# Binder variants against a Eubacteriales DUF protein

The target is a Eubacteriales protein, possibly a single domain of it, annotated as a domain of unknown function (DUF) from an E. rectale gene description.

Target sequence: METQNILNFESLENNIIDVIKEEQIKLGYREETLRLYYPMESINNLLGAVLTIDKLSEVLYEFCIYLKDRFGDVEYYRNNTRYCFVIPPKGVTFVHEEVKDPIFLQEFIETISTHDCSLDDILSVFHRYSDNVICDKVDNGEFDYLICFENEVPDAYRYCIKFEDCHAIYHRYTYTDYVNFGF

Starting minibinder: MEELAKAFLEKAIEKFKSVGLITEEVEIEEAEIAEWKDGKLTVFLFDENDKMHQFFVKITPDLEWANVYHKPDGKWSGVLVGKSELPEFN

Here is the predicted structure of the unmutated complex.
């Protein structure tokens, strides 16, 4: 148990919760098993670790025990360097009923999901929640804009958006994922 | 209706590739599971690296737009596609 106080189980759990919440916002709540796929590198980044496959598999056994009271019997399996968390209906229900809906994310998704959405519409959603909004043109040529809250309130994600034709393509990055994928 | 949803998905995959969110070869014809239910198309497929791709297509009631969501590797992406962008339907 040498790594219990070093490993950030809360960070991995919070990411799992966020992925489930985003699904519930986009698709609605359904009481069913969910499968969430993660590359080993992403799990390590969320845990704040650089574990080998063998050690990570041992750690994830403990992580599933850590989740049990809230999520039920979460299982995992691995294919090469990718893991799948199998979230039972109890865990999906826990997120739906016990985790507060992220109102900013709801409004963002509602806004960006319309055919008339402009950058100004998106910035208006951000500015409802903070005066400290960063909107930078992305230099890599793939996305047009990076938008985020400077003080990370109400959330710490990095929003990458490309306007193509009359529509937006978007992706939400954790800070760690954003830095590691080289934007 | 299912053919329209597939056309929306094909266009959305092109858009996701254009921003580097999909770098793998993904083809709808190789889908292992496709389900049409309640106005939503859900597609599951594995790419050449055994990475699971989950796609969800929600068509608007007027059939003119679809939100296409992609859930790769514990992350979400989204794009809105217009029917006017689908050559099969213009």

Every structure and outcome here is a computed prediction, and no affinity has been measured.

## The binder's 73–75 loop and nearby strands

Variant 1 makes the swaps Trp65Tyr and Asp73Phe in the starting design, the first incumbent. Binder Trp65 rests against target His115, Cys166 and His167, while Asp73 touches target Pro39 and forms a salt bridge with Arg82. Predicted affinity is flagged sharply down. The model cannot place the binder reliably. Phenylalanine cannot pair with arginine's charge, and tyrosine covers less surface than tryptophan, so either swap could be responsible.

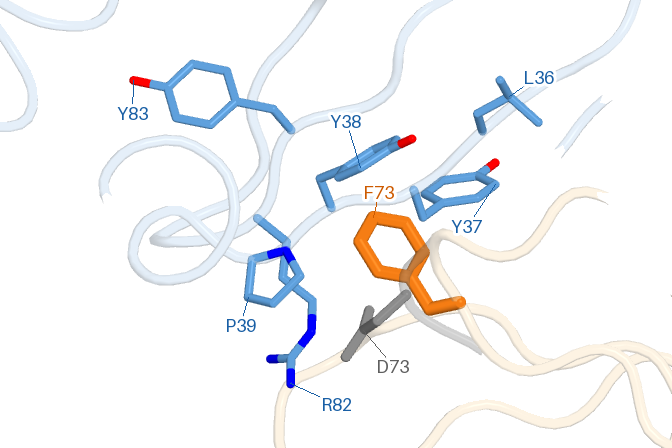
Asp73Phe, laid onto the earlier pose near target Tyr37, Pro39 and Arg82, with the old side chain gray, the new one orange and target residues blue. Dashes in these pictures mark polar contacts in a single prediction; the discussion ignores those that don't recur across predictions.

Variant 2 logs Asp73Lys, at the same salt bridge, and Lys75Asn. Binder Lys75 lies against target His171 and pairs with Asp177. Predicted affinity worsens greatly, and no dependable complex emerges. A positive charge at 73 may be repelled by target Arg82.

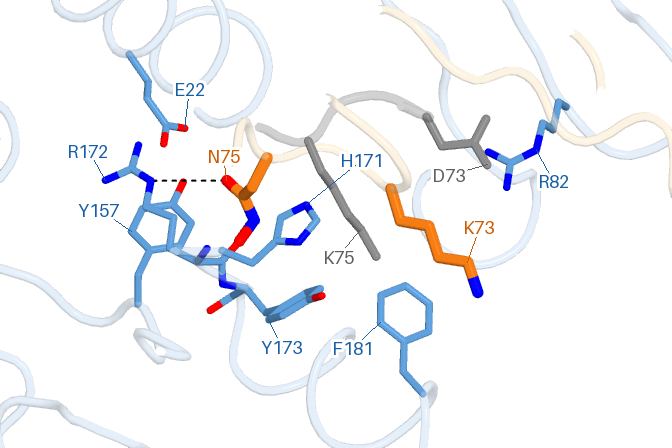
Lys75Asn and Asp73Lys, with target Arg82, His171 and Tyr173.

Variant 3 assesses Phe56Gly and Leu80Gln. Binder Phe56 covers target Leu27, and Leu80 sits against target Thr114, His115 and His167. In prediction, the binder badly underperforms the incumbent. Gly56 hardly reaches Leu27, while Gln80 hydrogen-bonds to the target backbone at Ser113, Thr114 and Ala168. Those bonds apparently do not repay the loss of hydrophobic bulk, and glycine may also loosen its strand.

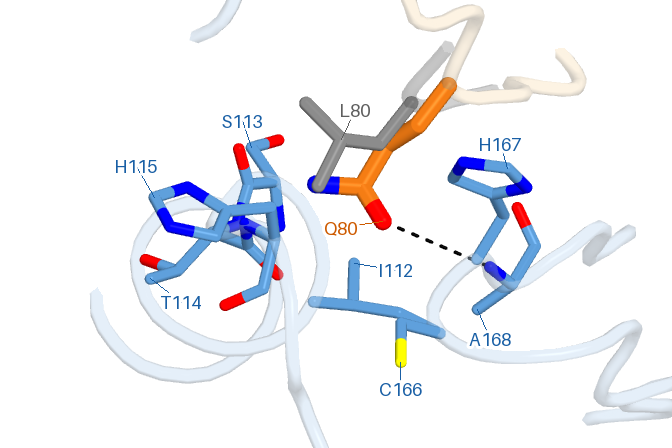
Leu80Gln, with target Ser113, Thr114, His167 and Ala168.

## Helix 1, strand 1 and the loop

Variant 4 introduces Ser18Glu and Lys75Ser. Binder Ser18 only grazes target Glu142, Lys162, Glu164 and Ile169, and Lys75 has its salt bridge to target Asp177. With these swaps, the target is predicted to find the binder a tighter partner. Glu18 lies near the like-charged target Glu164, and Ser75 just brushes target Val19 and His171. These contacts do not explain the gain, but both swaps carry forward in the new incumbent.

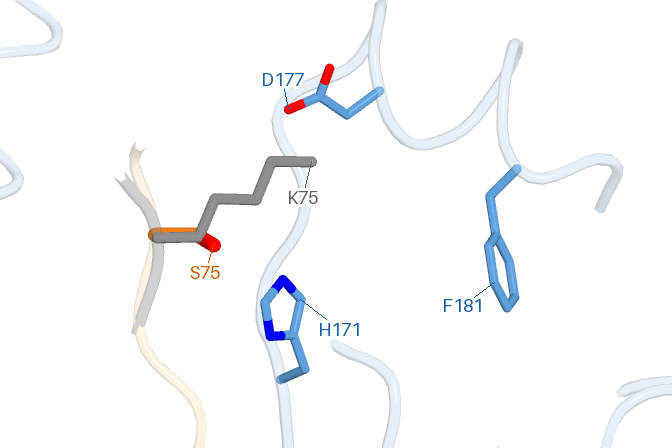
Lys75Ser, with target His171, Asp177 and Phe181.

Variant 5 combines Glu35Ile and Ser75Asp. Binder Glu35 forms a salt bridge with target Arg30, whereas Ser75 makes only light contact. Set against the incumbent, its predicted affinity comes out far behind, with no trustworthy placement. Isoleucine gives up the charge pair, and aspartate may be repelled by nearby acids such as target Asp177.

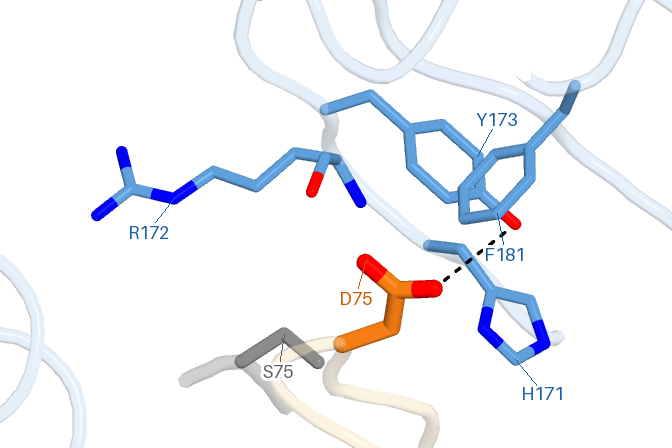
Ser75Asp, with target His171, Arg172 and Tyr173.

Variant 6 carries Val19Thr and Gly78Thr. Binder Val19 nestles among target Glu142, Phe143, Lys162 and Ile169, and Gly78 pairs backbone to backbone with target Tyr170. Predicted affinity is much lower than the incumbent's, and the binding mode is unresolved. Thr19 puts a hydroxyl into a largely hydrophobic contact, while a branched side chain at 78 may crowd the strand pairing.

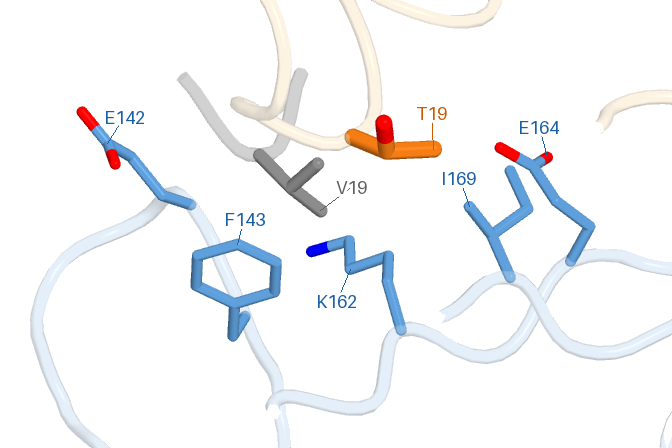
Val19Thr, with target Phe143, Lys162 and Ile169.

Variant 7 tests Glu35Arg and Asp73Met, replacing the binder acids that pair with target Arg30 and Arg82. The predicted affinity flag is steeply down, and the binder finds no settled position. Both salt bridges become impossible, and Arg35 could repel target Arg30.

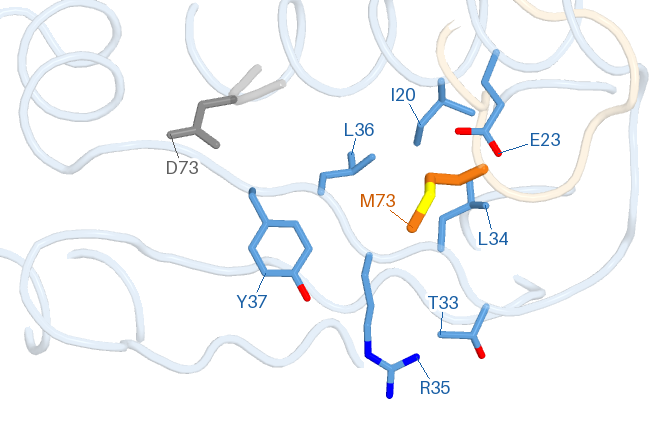
Asp73Met, laid onto the earlier pose, with target Glu23, Arg35, Leu36 and Tyr37.

## Strands 4 and 5 and their surroundings

Variant 8 logs Glu35Asn and Tyr69Leu. Binder Glu35 is the partner of target Arg30, and Tyr69 lies across target Lys26 and Leu27. Modelled affinity worsens considerably, leaving no reliable structure of the complex. Leucine may be a poor substitute for the flat ring, although the lost charge at 35 could matter as much.

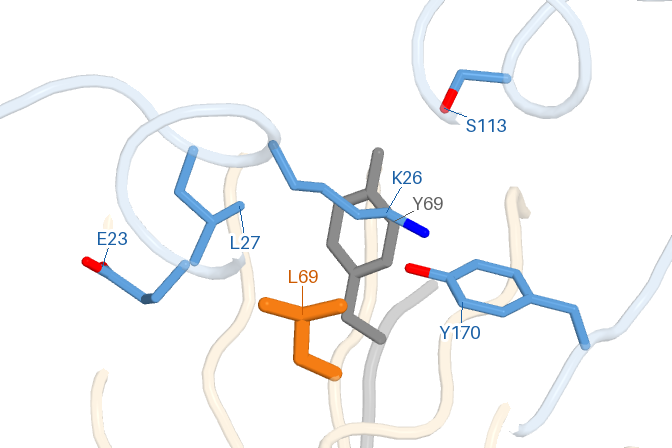
Tyr69Leu, with target Lys26, Leu27 and Tyr170.

Variant 9 assesses Glu18Lys and Val79Ile. Binder Glu18 is near target Glu164, and Val79 touches target Ile169. The binder is predicted to underperform the incumbent. Lys18 makes no lasting contact, so reversing the charge yields no salt bridge. Ile79 still meets Ile169, but binder Lys15 loses its hold on that residue, and binder Asn67 loses a hydrogen bond to the backbone of target Ser113. The larger side chain may disturb its neighbours.

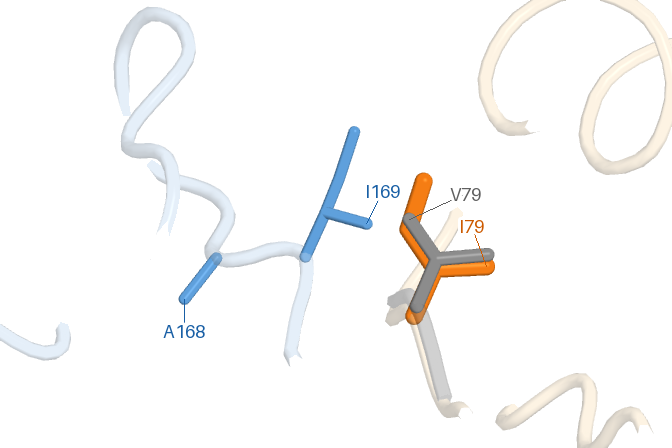
Val79Ile, with target Ala168 and Ile169.

Variant 10 pairs Glu18Lys with Val79Leu, at the same sites by target Glu164 and Ile169. The target is expected to find this a looser partner than the incumbent. Lys18 scarcely reaches Glu164, and Leu79 keeps the Ile169 contact, while binder Lys15 loses both Ile169 and a salt bridge to Glu164. Since this variant and the previous one share Lys18, its effect cannot be separated from extra bulk at 79.

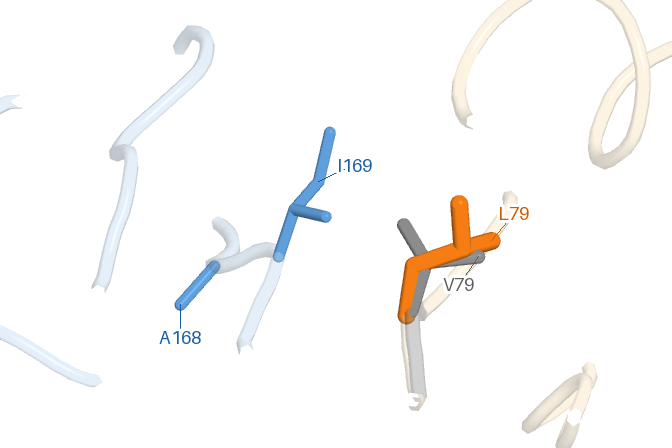
Val79Leu, with target Ala168 and Ile169.

Variant 11 makes Lys51Gln and Glu85Tyr. Binder Lys51 leans on target Arg82, and Glu85 hydrogen-bonds to target His167 while lying near Glu164. Its computed affinity comes out far behind the incumbent's, and the placement is uncertain. Losing the bond to His167 may outweigh any relief of charge repulsion.

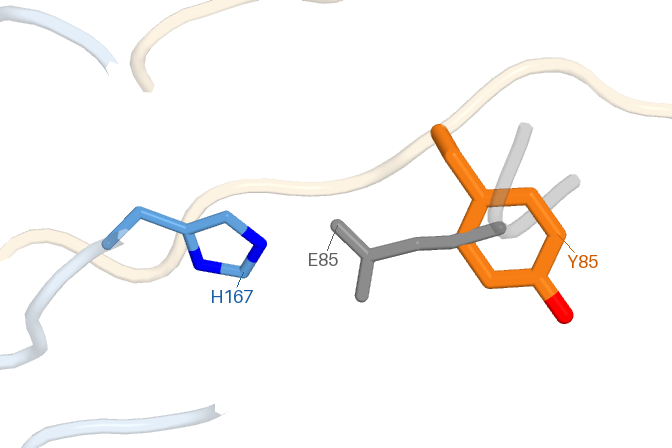
Glu85Tyr, laid onto the earlier pose beside target His167.

Variant 12 carries Tyr69Asp and Trp76Tyr. Binder Tyr69 covers target Lys26 and Leu27. Trp76 lies along target Val19, Glu22, Glu23 and Lys26, and hydrogen-bonds to the Val19 backbone. Predicted affinity is far lower, with no credible docking. Both swaps shrink the aromatic cover on this target helix, and Asp69 would put a charge beside a leucine.

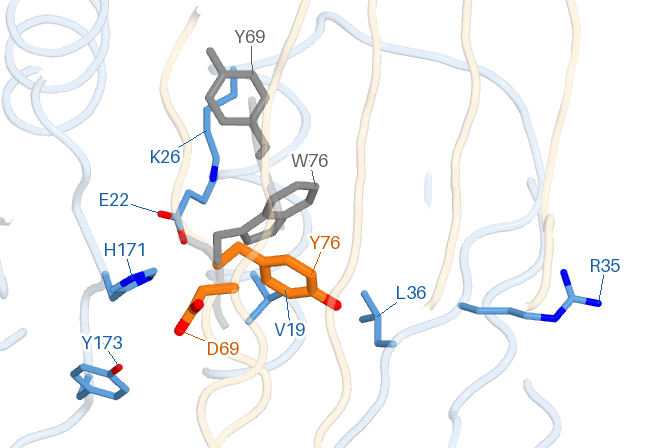
Trp76Tyr and Tyr69Asp, with target Val19, Glu22, Lys26 and His171.

## The loop and the target strands beside it

Variant 13 introduces Lys71Tyr and Ser75Leu. Binder Lys71 forms a salt bridge with target Glu23, and Ser75 skims target Val19 and His171. Predicted affinity is flagged up. Tyr71 settles against target Val19 and Leu36 and hydrogen-bonds to the Tyr37 backbone, while Leu75 reaches target Tyr157, Arg172 and Tyr173. Binder Trp76 trades its packing against target Val19 for Leu27. The added buried surface plausibly outweighs the lost salt bridge. Both swaps carry forward in the new incumbent.

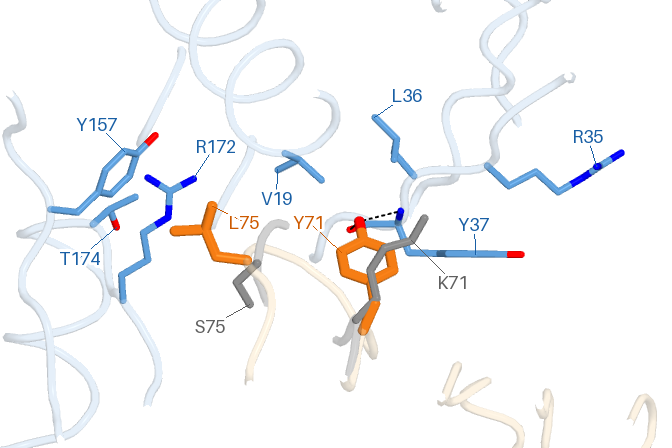
Ser75Leu and Lys71Tyr, with target Val19, Leu36, Tyr37, Tyr157 and Arg172.

Variant 14 logs Asn49Glu and Met52Glu. Binder Asn49 has no consistent target contact, and Met52 rests on target Tyr37. Predicted affinity worsens. Glu49 stays clear of the target, and Glu52 leaves Tyr37 while only grazing Arg82. New hydrogen bonds from binder Asp50 and Gln54 do not appear to compensate, perhaps because methionine's nonpolar chain suits the tyrosine ring better.

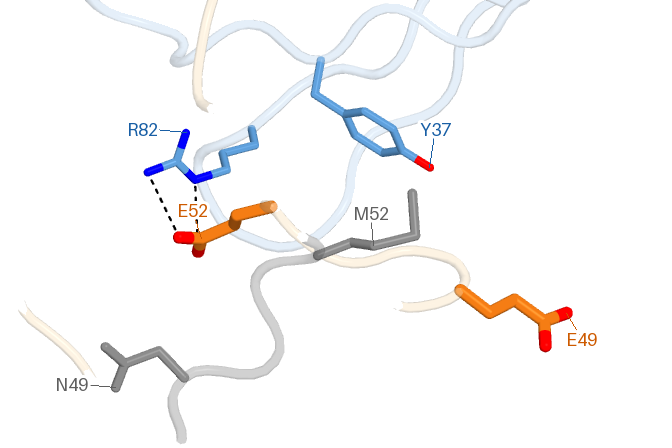
Met52Glu and Asn49Glu, with target Tyr37 and Arg82.

Variant 15 assesses Asp38Phe and Tyr69Phe. Binder Asp38 makes no regular contact, while Tyr69 lies on target Lys26 and Leu27. The binder is modelled to underperform the incumbent severely, without a reliable binding mode. Position 69 loses only a hydroxyl, but the new ring at 38 could also upset a binder loop.

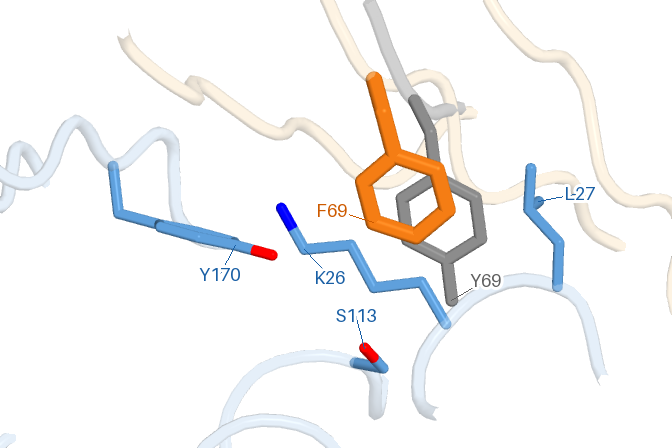
Tyr69Phe, with target Lys26, Leu27, Ser113 and Tyr170.

Variant 16 combines Ala34Arg and Leu75Ser. Binder Ala34 is off the interface, and Leu75 touches target Tyr157, Arg172 and Tyr173. The target is predicted to find this a looser partner. Arg34 gains no steady contact, and Ser75 exchanges the leucine's packing for a hydrogen bond to target His171. This suggests that Leu75 contributes, though an indirect effect of Arg34 remains possible.

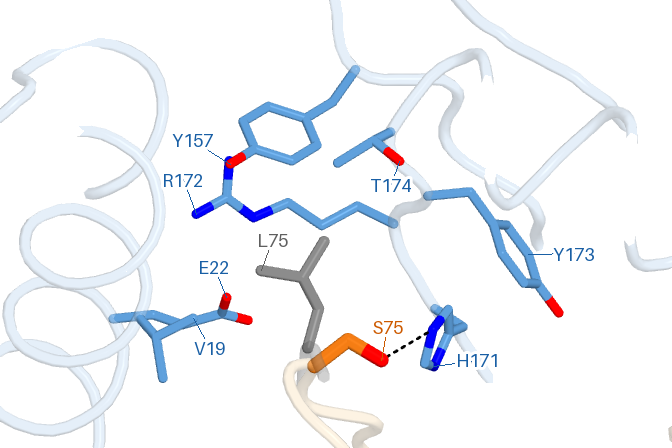
Leu75Ser, with target Tyr157, His171, Arg172 and Tyr173.

Variant 17 pairs Asn49Glu, at a position without steady contact, with Tyr69Phe, over target Lys26 and Leu27. Its predicted affinity comes out far behind the incumbent's. Glu49 again stays clear, and Phe69 keeps Lys26 but loses Leu27. The binder's loop contacts shift toward target His171 and Arg172, and Tyr71 loses its bond to the target Tyr37 backbone. Both Phe69 variants fare very poorly with different companion swaps, which suggests that the hydroxyl matters, although no hydrogen bond from it to the target is evident.

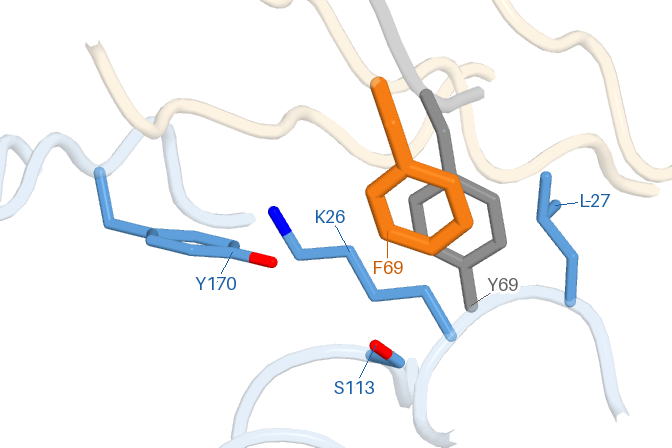
Tyr69Phe, with target Lys26, Leu27 and Tyr170.

Variant 18 carries Glu18Ala and Asp73Arg. Binder Glu18 is near target Glu164, and Asp73 touches target Tyr37 and Pro39 while pairing with Arg82. Predicted affinity is much lower than the incumbent's. Ala18 only brushes target Glu142, and Arg73 abandons the aspartate's partners for target Phe181. The lost salt bridge is a likely cause, since every variant replacing Asp73 falls steeply, though none replaces it alone.

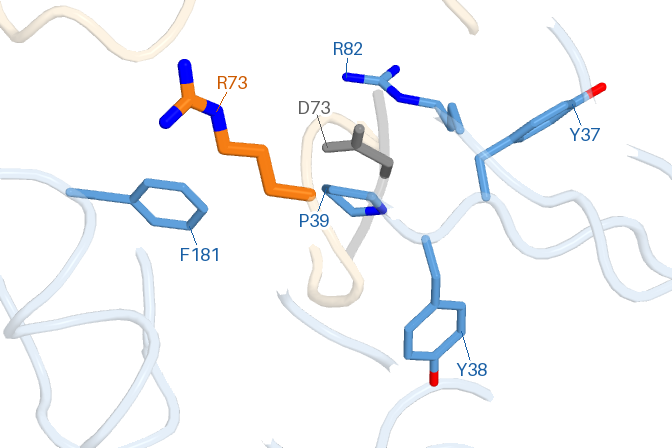
Asp73Arg, with target Tyr37, Pro39, Arg82 and Phe181.

## The whole interface

The best design is variant 13, which differs from the start by Ser18Glu, Lys71Tyr and Lys75Leu. It is predicted to bind far better than the starting design, with a confidently modelled interface.

Final sequence: MEELAKAFLEKAIEKFKEVGLITEEVEIEEAEIAEWKDGKLTVFLFDENDKMHQFFVKITPDLEWANVYHYPDGLWSGVLVGKSELPEFN

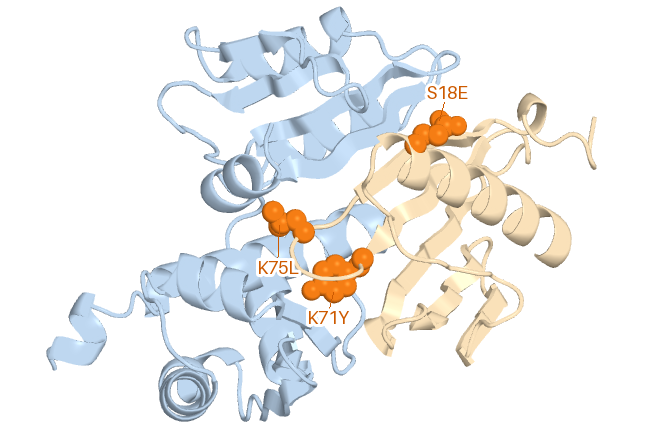
The final complex, with the target pale blue, the binder pale orange and side chains that differ from the start as orange spheres.

Because the swaps come in pairs, the preferences at single positions are inferences. The predictions favor a binder that pairs its backbone with the target's strands, through Gly74 to target Tyr37 and Gly78 to target Tyr170, and surrounds those bonds with close packing. On the target helix bearing Lys26 and Leu27, they favor the binder aromatics Phe56, Tyr69 and Trp76, with tyrosine preferred to phenylalanine at 69. Binder Tyr71 supplies a ring and a hydrogen bond by target Leu36 and Tyr37, and Leu75 supplies nonpolar bulk by target Tyr157 and Tyr173.

Elsewhere they favor binder Val19 and Val79 at target Ile169, Trp65 and Leu80 at target His115 and His167, and Met52 at target Tyr37. Acids are preferred at binder 73, facing target Arg82, at 85, facing target His167, and perhaps at 35, near target Arg30. Binder Glu18 is retained without a clear structural reason.

The changes to avoid, on these predictions, are removing the acid at 73, shrinking the aromatics, enlarging Gly78 and making the hydrophobic contacts polar, even where that offers new hydrogen bonds.